Mutating a nanobody against a ferritin-like diiron domain-containing protein

The target, a ferritin-like diiron domain-containing protein: MKDLKGTKTEKNLMEAFAGESQARNKYTYFASKAKKEGYEQIASIFLETAENEKEHAKLHFKKLEGIGNTIDNLKAAAAGENFEWTEMYPRMAKDAREEGFEEIAKMFEGIAEIEKGHEARYQKLLKI

The starting nanobody, numbered sequentially rather than by an antibody scheme: EVQLVESGGGLVQAGGSLRLSCVASGISIHRLVLAWYRQPPGNERDWVATIDMISTYYADSVKGRFTVSRDNAKNTLYLQMNSLEPEDTATYYCWDYTNRIWGQGTLVTVSS

In silico complex, binder last:
């Protein structure tokens, strides 16, 4: 197999994975709204489509070789959680607060605490 | 043993460019979460950029000027630094969030 590194195809796979993952999530939220409004059939269509988008995202992620063995995946998950709670969310909270979005800043800080817990859980599993 | 070794640092004039390399040994980098940090003289280490398989993230001070990338075949993380400014002067370190390992650092000096 030809190496994907640095190709437009690699970038397109990353973009497609991100887009399909976002669409999947959005459709589940749209389904929840439709159900609340009494549109059960439309809600079911959104959920079916969300499942399709999940499968599309998986195809792209597999081509990017994103899935290793369980130990590899636990390490990757722990690393991502650590970055998110140590660097990403604190920076986003600081920016939001400086811009006057105090409620959003508090939300970012709250999520960071949750991600810290997620990392601790993955690290504990790596020690078994 | 997992090791990270940085290279590519040096003296460059303001407005110039450099590409830093971080070669990993003992582990494949393609699924890792990797970062560049820098330590200006007399200061603490500051986060510069992070890359995972899908996304790249940058500190505000380097957005648009620096690009992080990786070459999985060479097991190497890169930092392309363009439009360098004197405040970019620092020792640059690569960091592996997955294995929690620092490299030894490479010095970048930007002169006016």
């Amino acid at each position: 197999m030809k190496d994907l590194k640095g190709t437009k195809t690699e970038k397109n796979l990353m973009e497609a994975f991100a887009g399909e993952s976002q669409a999947r999530n959005k459709y589940t939220y749209f389904a929840s709204k439709a159900k609340k409004e009494g549109y059960e059939q439309i809600a079911s269509i959104f959920l079916e489509t969300a499942e399709n988008e999940k499968e599309h995202a998986k195809l792209h992620f597999k081509k990017l070789e994103g899935i290793g063995n369980t130990i590899d995946n636990l390490k990757a998950a722990a690393a991502g959680e650590n970055f998110e709670w140590t660097e990403m969310y604190p920076r986003m909270a600081k920016d939001a607060r400086e811009e006057g979005f105090e409620e959003i800043a508090k939300m970012f800080e709250g999520i960071a605490e949750i991600e810290k817990g997620h990392e601790a859980r993955y690290q504990k599993l790596l020690k078994i | 043993e997992v090791q990270l070794v940085e290279s590519g640092g040096g003296l460059v004039q303001a407005g110039g460019s450099l590409r830093l390399s971080c070669v990993a040994s003992g582990i494949s980098i393609h699924r890792l979460v990797l970062a560049w940090y820098r330590q200006p003289p007399g200061n603490e280490r500051d986060w510069v950029a992070t890359i995972d398989m899908i996304s790249t993230y940058y500190a505000d001070s380097v957005k648009g000027r620096f690009t992080v990338s990786r070459d999985n075949a060479k097991n190497t993380l890169y930092l392309q630094m363009n439009s360098l400014e004197p405040e970019d002067t620092a020792t640059y370190y690569c960091w592996d969030y997955t294995n929690r390992i620092w490299g030894q650092g490479t010095l970048v000096t930007v002169s006016s």

Every structure and outcome described here was computed by structure prediction, and nothing was measured.

The first mutant combined H30R in CDR1 with D52R in CDR2. His30 had only grazed Glu65 in a target loop, and Asp52 had no lasting contact. The modelled interface improved, and this mutant became the baseline. Arg30 formed a salt bridge with Glu65, while Arg52 lay against the target's Phe83 and paired with its Glu84. Long, positive side chains plausibly suited these acidic neighbours, although the gain could not be divided between the two mutations.

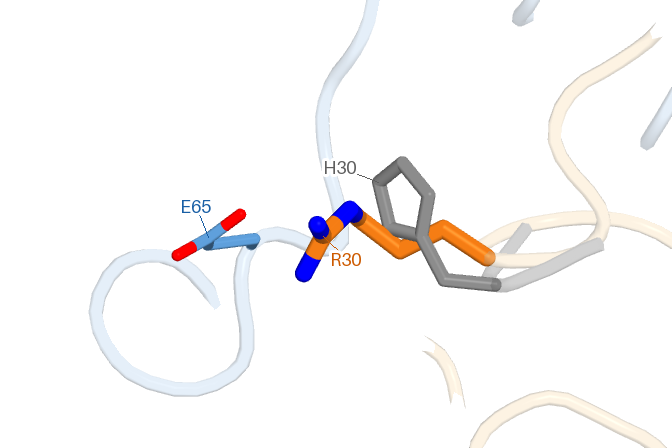
H30R beside the target's Glu65, with the old side chain in gray, the new one in orange and target residues in blue. Here and below, any dashes link polar atoms that lie close in one sampled model; the description keeps to bonds found in a majority of the models.

Y97F and N99Q were then tried in CDR3. Tyr97 had rested on Ala79 and Phe83 of a target helix, and Asn99 had brushed the target's Lys75. The modelled interface deteriorated. Phe97 kept both contacts and added the target's Asn82, but Gln99 had no steady partner. In the framework, Tyr37 lost its hydrogen bond to the target's Glu87 and Trp47 left Phe83, so the cost may have lain partly away from the mutated sites.

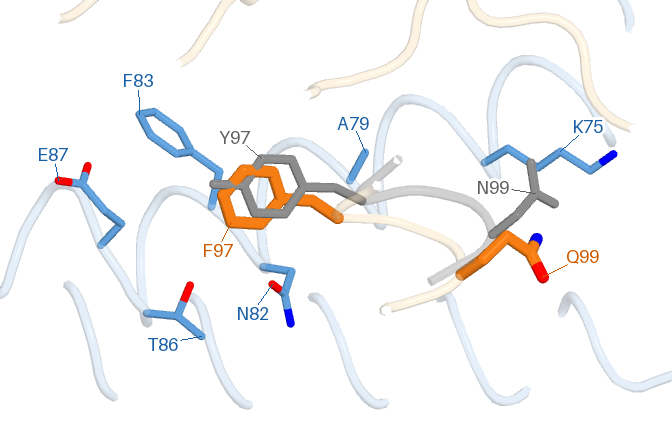
Y97F and N99Q with the target's Lys75, Ala79, Asn82 and Phe83.

T50D and Y57R changed two CDR2 residues that both touched the target's Phe83, with Tyr57 also reaching its Met88. A large deterioration of the modelled interface followed, and the nanobody could no longer be placed reliably. Charged groups are costly to strip of water, so putting two against a hydrophobic patch was a likely cause.

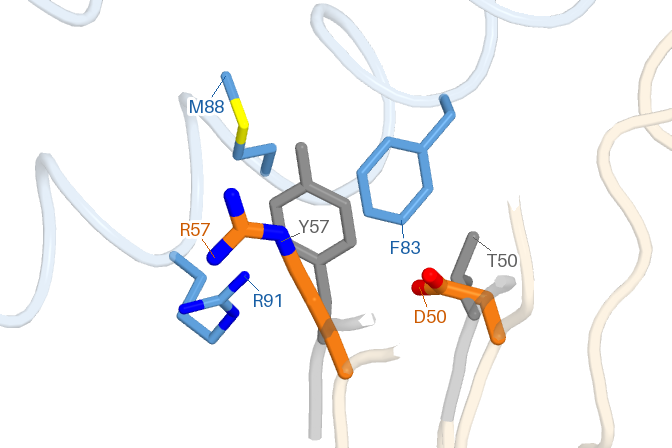
T50D and Y57R near the target's Phe83, Met88 and Arg91.

Another mutant paired T50D with R100P in CDR3. Thr50 had sat against the target's Phe83, and Arg100 had formed a salt bridge with its Glu119. The modelled interface deteriorated sharply, leaving no trustworthy arrangement of the two proteins. Aspartate beside Phe83 was again a suspect, but proline also removed a positive charge and could have constrained the loop's backbone.

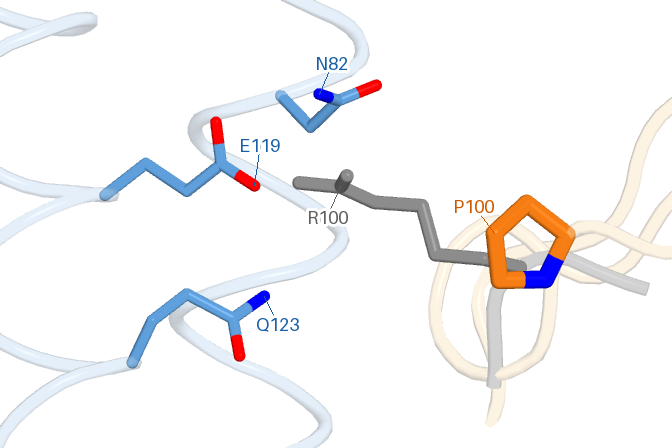
R100P overlaid on the baseline pose, with the target's Asn82, Glu119 and Gln123.

Y57L and Y97K replaced two tyrosines, the first in contact with the target's Phe83 and Met88, the second with its Ala79 and Phe83. Here the modelled interface deteriorated severely, and the prediction settled on no dependable pose. Removing two rings from around Phe83 at once may have taken away too much of its cover.

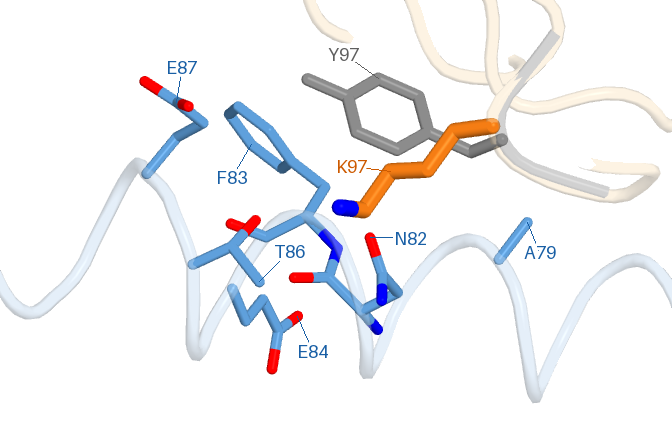
Y97K overlaid on the baseline pose, with the target's Ala79, Asn82, Phe83 and Glu87.

The same two tyrosines flanking the target's Phe83 were changed by Y57F and Y97E. The result was a steep deterioration in the modelled interface. Phe57 still met the target's Phe83 and Met88, whereas Glu97 touched Ala79 and Asn82 but no longer Phe83. That pointed tentatively to position 97, where an acid had replaced a ring on an already acidic helix, though the missing hydroxyl at 57 could also have mattered.

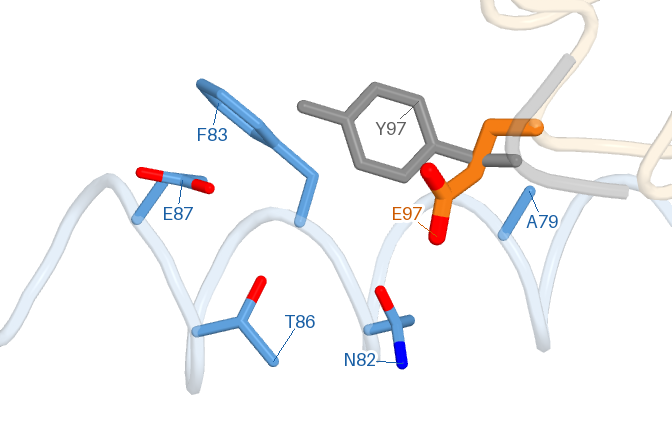
Y97E with the target's Ala79, Asn82, Phe83 and Glu87.

T50V and Y57W swapped a hydroxyl for a methyl at one position and enlarged the ring at the other. Both old residues had touched the target's Phe83, and Tyr57 its Met88 as well. The modelled interface deteriorated greatly. Val50 and Trp57 kept those same partners, but the nanobody's Arg52 came off Phe83. The bulkier ring may have crowded the site, yet the contacts did little to explain so large an effect.

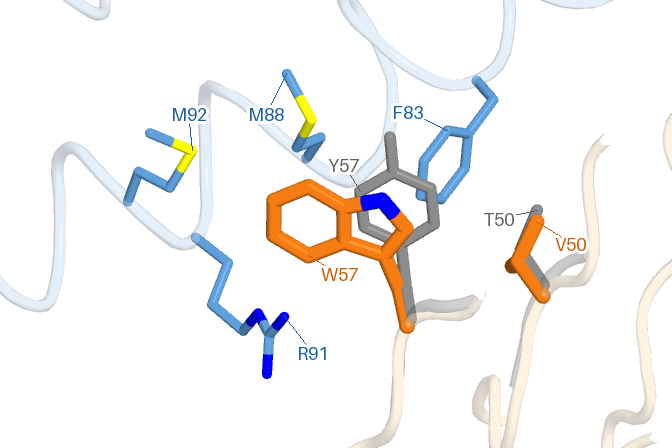
T50V and Y57W with the target's Phe83, Met88 and Arg91.

Next came R30Y and Y97R. Arg30 had paired with the target's Glu65, and Tyr97 had covered its Ala79 and Phe83. With these, the modelled interface deteriorated. Tyr30 lay against the target's Lys5, Leu64 and Glu65 and hydrogen-bonded to the Leu64 backbone, while Arg97 kept the tyrosine's partners and hydrogen-bonded to the target's Asn82. The added contacts apparently failed to make up for giving up a salt bridge, a ring, or both.

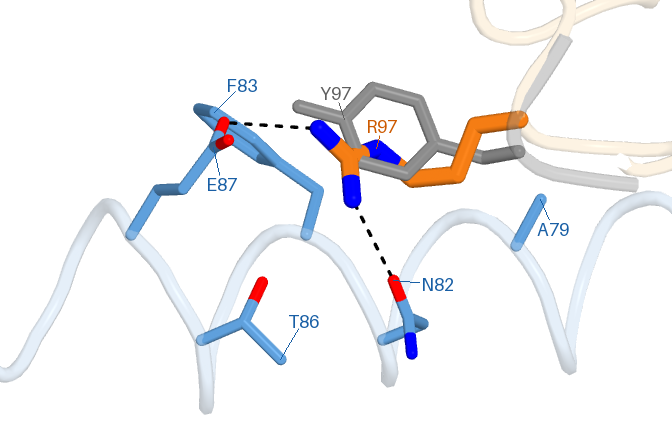
Y97R with the target's Ala79, Asn82 and Phe83.

R31L in CDR1 was combined with Y57S. Arg31 had run along the target's Gly66, Ile67 and Gly68, hydrogen-bonding to the backbone of its Glu65 and pairing with its Asp72. Tyr57 had leaned on the target's Phe83 and Met88. The modelled interface was essentially unchanged, and the baseline was kept. The nanobody shifted, with Leu31 touching only Gly66, Ser57 hydrogen-bonding to the target's Arg91, and Arg30 gaining a salt bridge to the target's Glu10. These new bonds perhaps offset the losses, so neither old side chain was indispensable.

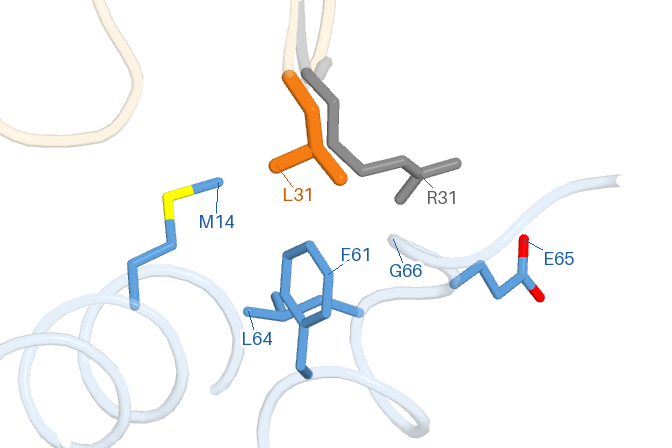
R31L with the old nanobody overlaid on the new pose, near the target's Leu64, Glu65 and Gly66.

R52E and I54L both fell in CDR2. Arg52 had contacted the target's Phe83 and Glu84, and Ile54 its Met14 and Phe17. This pair made the modelled interface deteriorate. Leu54 preserved both hydrophobic contacts, but Glu52, like the original aspartate, found no stable partner. Repulsion from Glu84 and the loss of contact with Phe83 were the likelier causes.

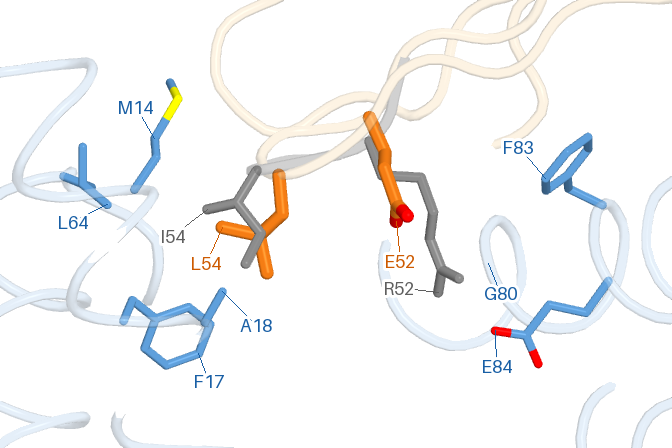
R52E and I54L with the target's Met14, Phe17, Phe83 and Glu84.

In CDR3, Y97N and R100A replaced the ring lying on the target's Ala79 and Phe83 and the charge paired with its Glu119. The modelled interface deteriorated heavily, and no credible docking remained. The shorter side chains probably could not replace either interaction, leaving this loop little to hold.

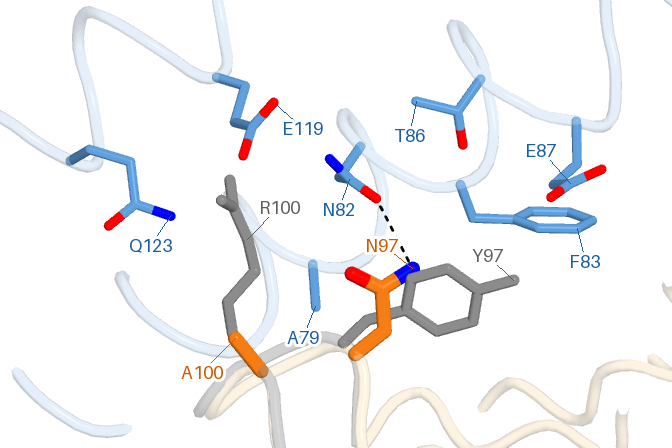
Y97N and R100A with the target's Ala79, Phe83 and Glu119.

R31G was tried with N99F. Arg31 had engaged the target from Glu65 to Gly68 and at Asp72, while Asn99 had scarcely reached its Lys75. The deterioration of the modelled interface was large. Gly31 only skimmed the target's Ala76, and although Phe99 settled against Lys75, the nanobody's Trp47 left Phe83 and its Tyr57 left Met88. Since leucine had been tolerated at 31 in a different pairing, the lost charge seemed an incomplete explanation. Glycine's flexibility or the new bulk at 99 may have disturbed the fit.

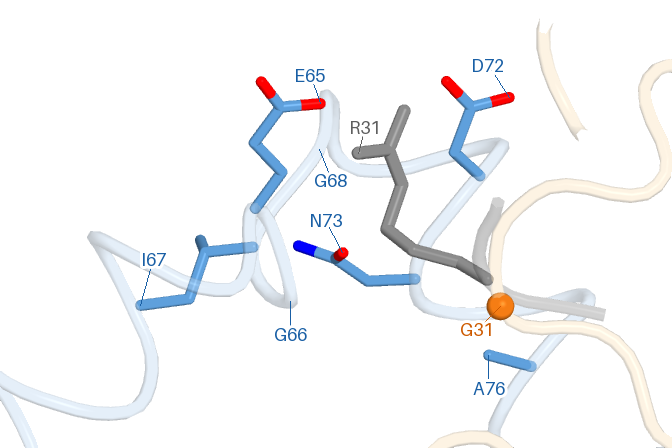
R31G with the target's Glu65 to Gly68, Asp72 and Ala76.

Y97S and R100N put small polar residues where the nanobody had met the target's Ala79, Phe83 and Glu119. The modelled interface deteriorated drastically, and the position of the nanobody became uncertain. As with Y97N and R100A, the combined loss of ring and salt bridge was the probable reason, and their shares remained unresolved.

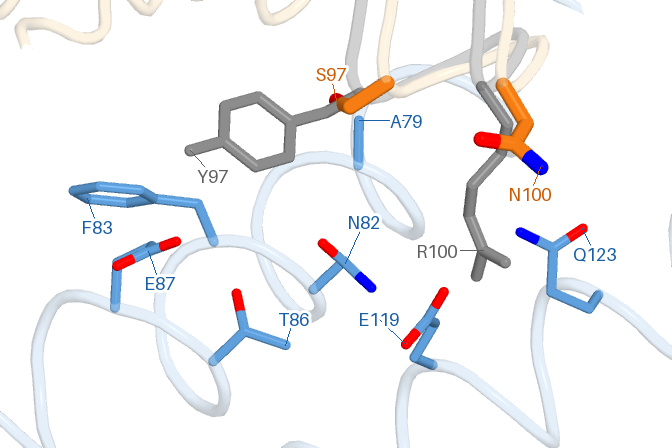
Y97S and R100N with the target's Ala79, Phe83 and Glu119.

L32D in CDR1 and S55N in CDR2 altered two residues with no persistent target contact. The modelled interface improved, and both mutations passed into the baseline. Neither new side chain engaged the target either. Instead, Arg30 gained a salt bridge to the target's Glu10 and a hydrogen bond to its Leu64 backbone, and the nanobody's Val33 reached Phe83. The effect was presumably indirect, perhaps through the shape of the loops.

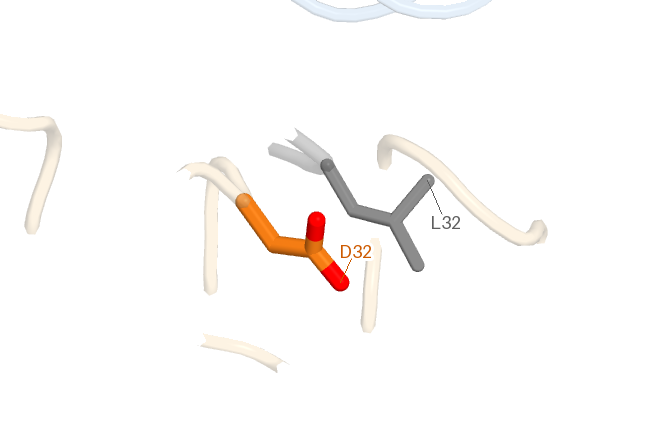
L32D, with no target residue near enough to be drawn.

Y58R in CDR2 accompanied Y97V. Tyr58 had made glancing contact with the target's Arg91, and Tyr97 in this baseline spanned its Ala79, Asn82 and Phe83. The modelled interface deteriorated by a wide margin. Arg58 still only grazed Arg91, while Val97 retained just Ala79, and the nanobody's Val33 slipped off Phe83. Valine was probably too short to stand in for the ring, though a positive charge near Arg91 may have added to the cost.

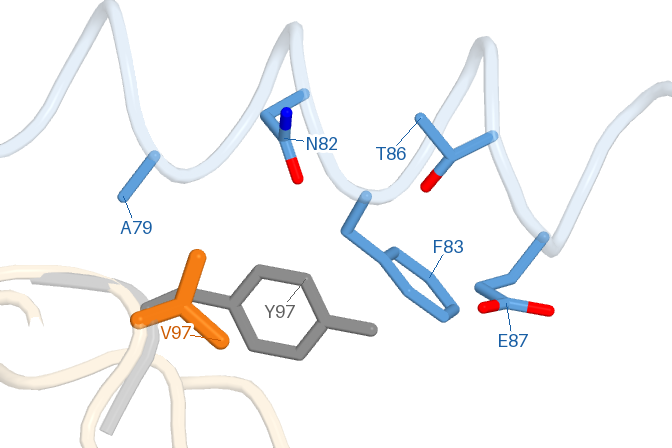
Y97V with the target's Ala79, Asn82 and Phe83.

R30S and R52W replaced two arginines. Arg30 had touched the target's Lys5, paired with its Glu10 and Glu65, and hydrogen-bonded to its Leu64 backbone. Arg52 had met the target's Phe83 and Glu84. An improvement in the modelled interface made this mutant the baseline. Ser30 made only faint contacts, but Trp52 spread across Gly80, Phe83 and Glu84 of the target helix. Elsewhere, the nanobody's Ser28 hydrogen-bonded to Lys5, and its Asp60 paired with the target's Lys94. Glycine leaves room on a helix surface, and the broad ring plausibly used it, although neither mutation was tested alone.

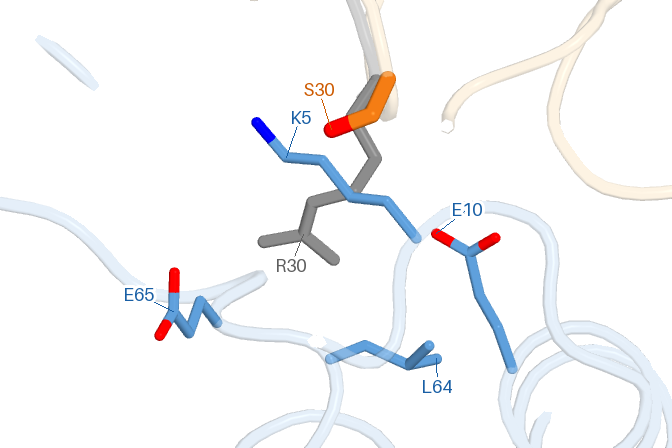
R30S with the target's Lys5, Glu10, Leu64 and Glu65.

That mutant was the best design overall, with a confidently predicted interface that was greatly improved over the start. It differed from the starting nanobody by H30S, L32D, D52W and S55N.

Its sequence: EVQLVESGGGLVQAGGSLRLSCVASGISISRDVLAWYRQPPGNERDWVATIWMINTYYADSVKGRFTVSRDNAKNTLYLQMNSLEPEDTATYYCWDYTNRIWGQGTLVTVSS

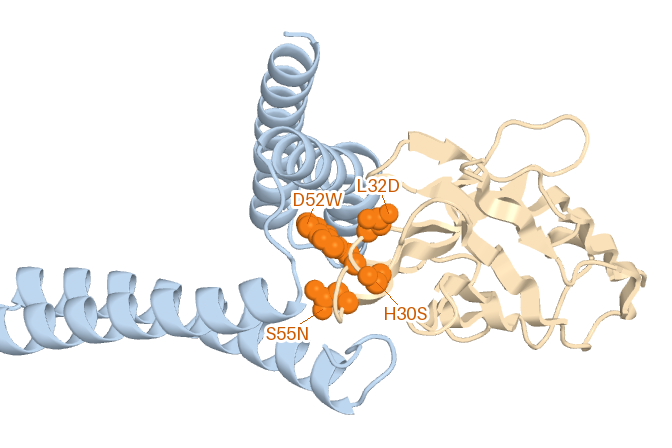
The final complex, with the target in pale blue, the nanobody in pale orange and the side chains that differ from the start as orange spheres.

The predictions favored a binder that surrounded the target's Phe83 and neighbouring helix surface with uncharged, largely aromatic side chains. The nanobody's Val33, Trp47, Thr50, Trp52, Tyr57 and Tyr97 did this, while its Met53 and Ile54 met a second hydrophobic patch at the target's Met14 and Phe17. Around these lay polar contacts, from Tyr37 to the target's Glu87, Arg31 to its Glu65 and Arg100 to its Glu119.

Mutations always came in pairs, so preferences at single positions were inferences. The predictions supported keeping tyrosine at 97, threonine at 50 and arginine at 100, since every mutant that replaced one of them deteriorated. Position 52 favored a large side chain able to reach Phe83, and 57 was safest as tyrosine, although serine was tolerated in a shifted pose. Position 30 did not need a charge once Trp52 was present, and Asp32 and Asn55 were worth keeping together despite lacking direct contacts. The changes to avoid were acids at 50, 52 or 97, small residues at 97, and glycine at 31 combined with a bulky residue at 99.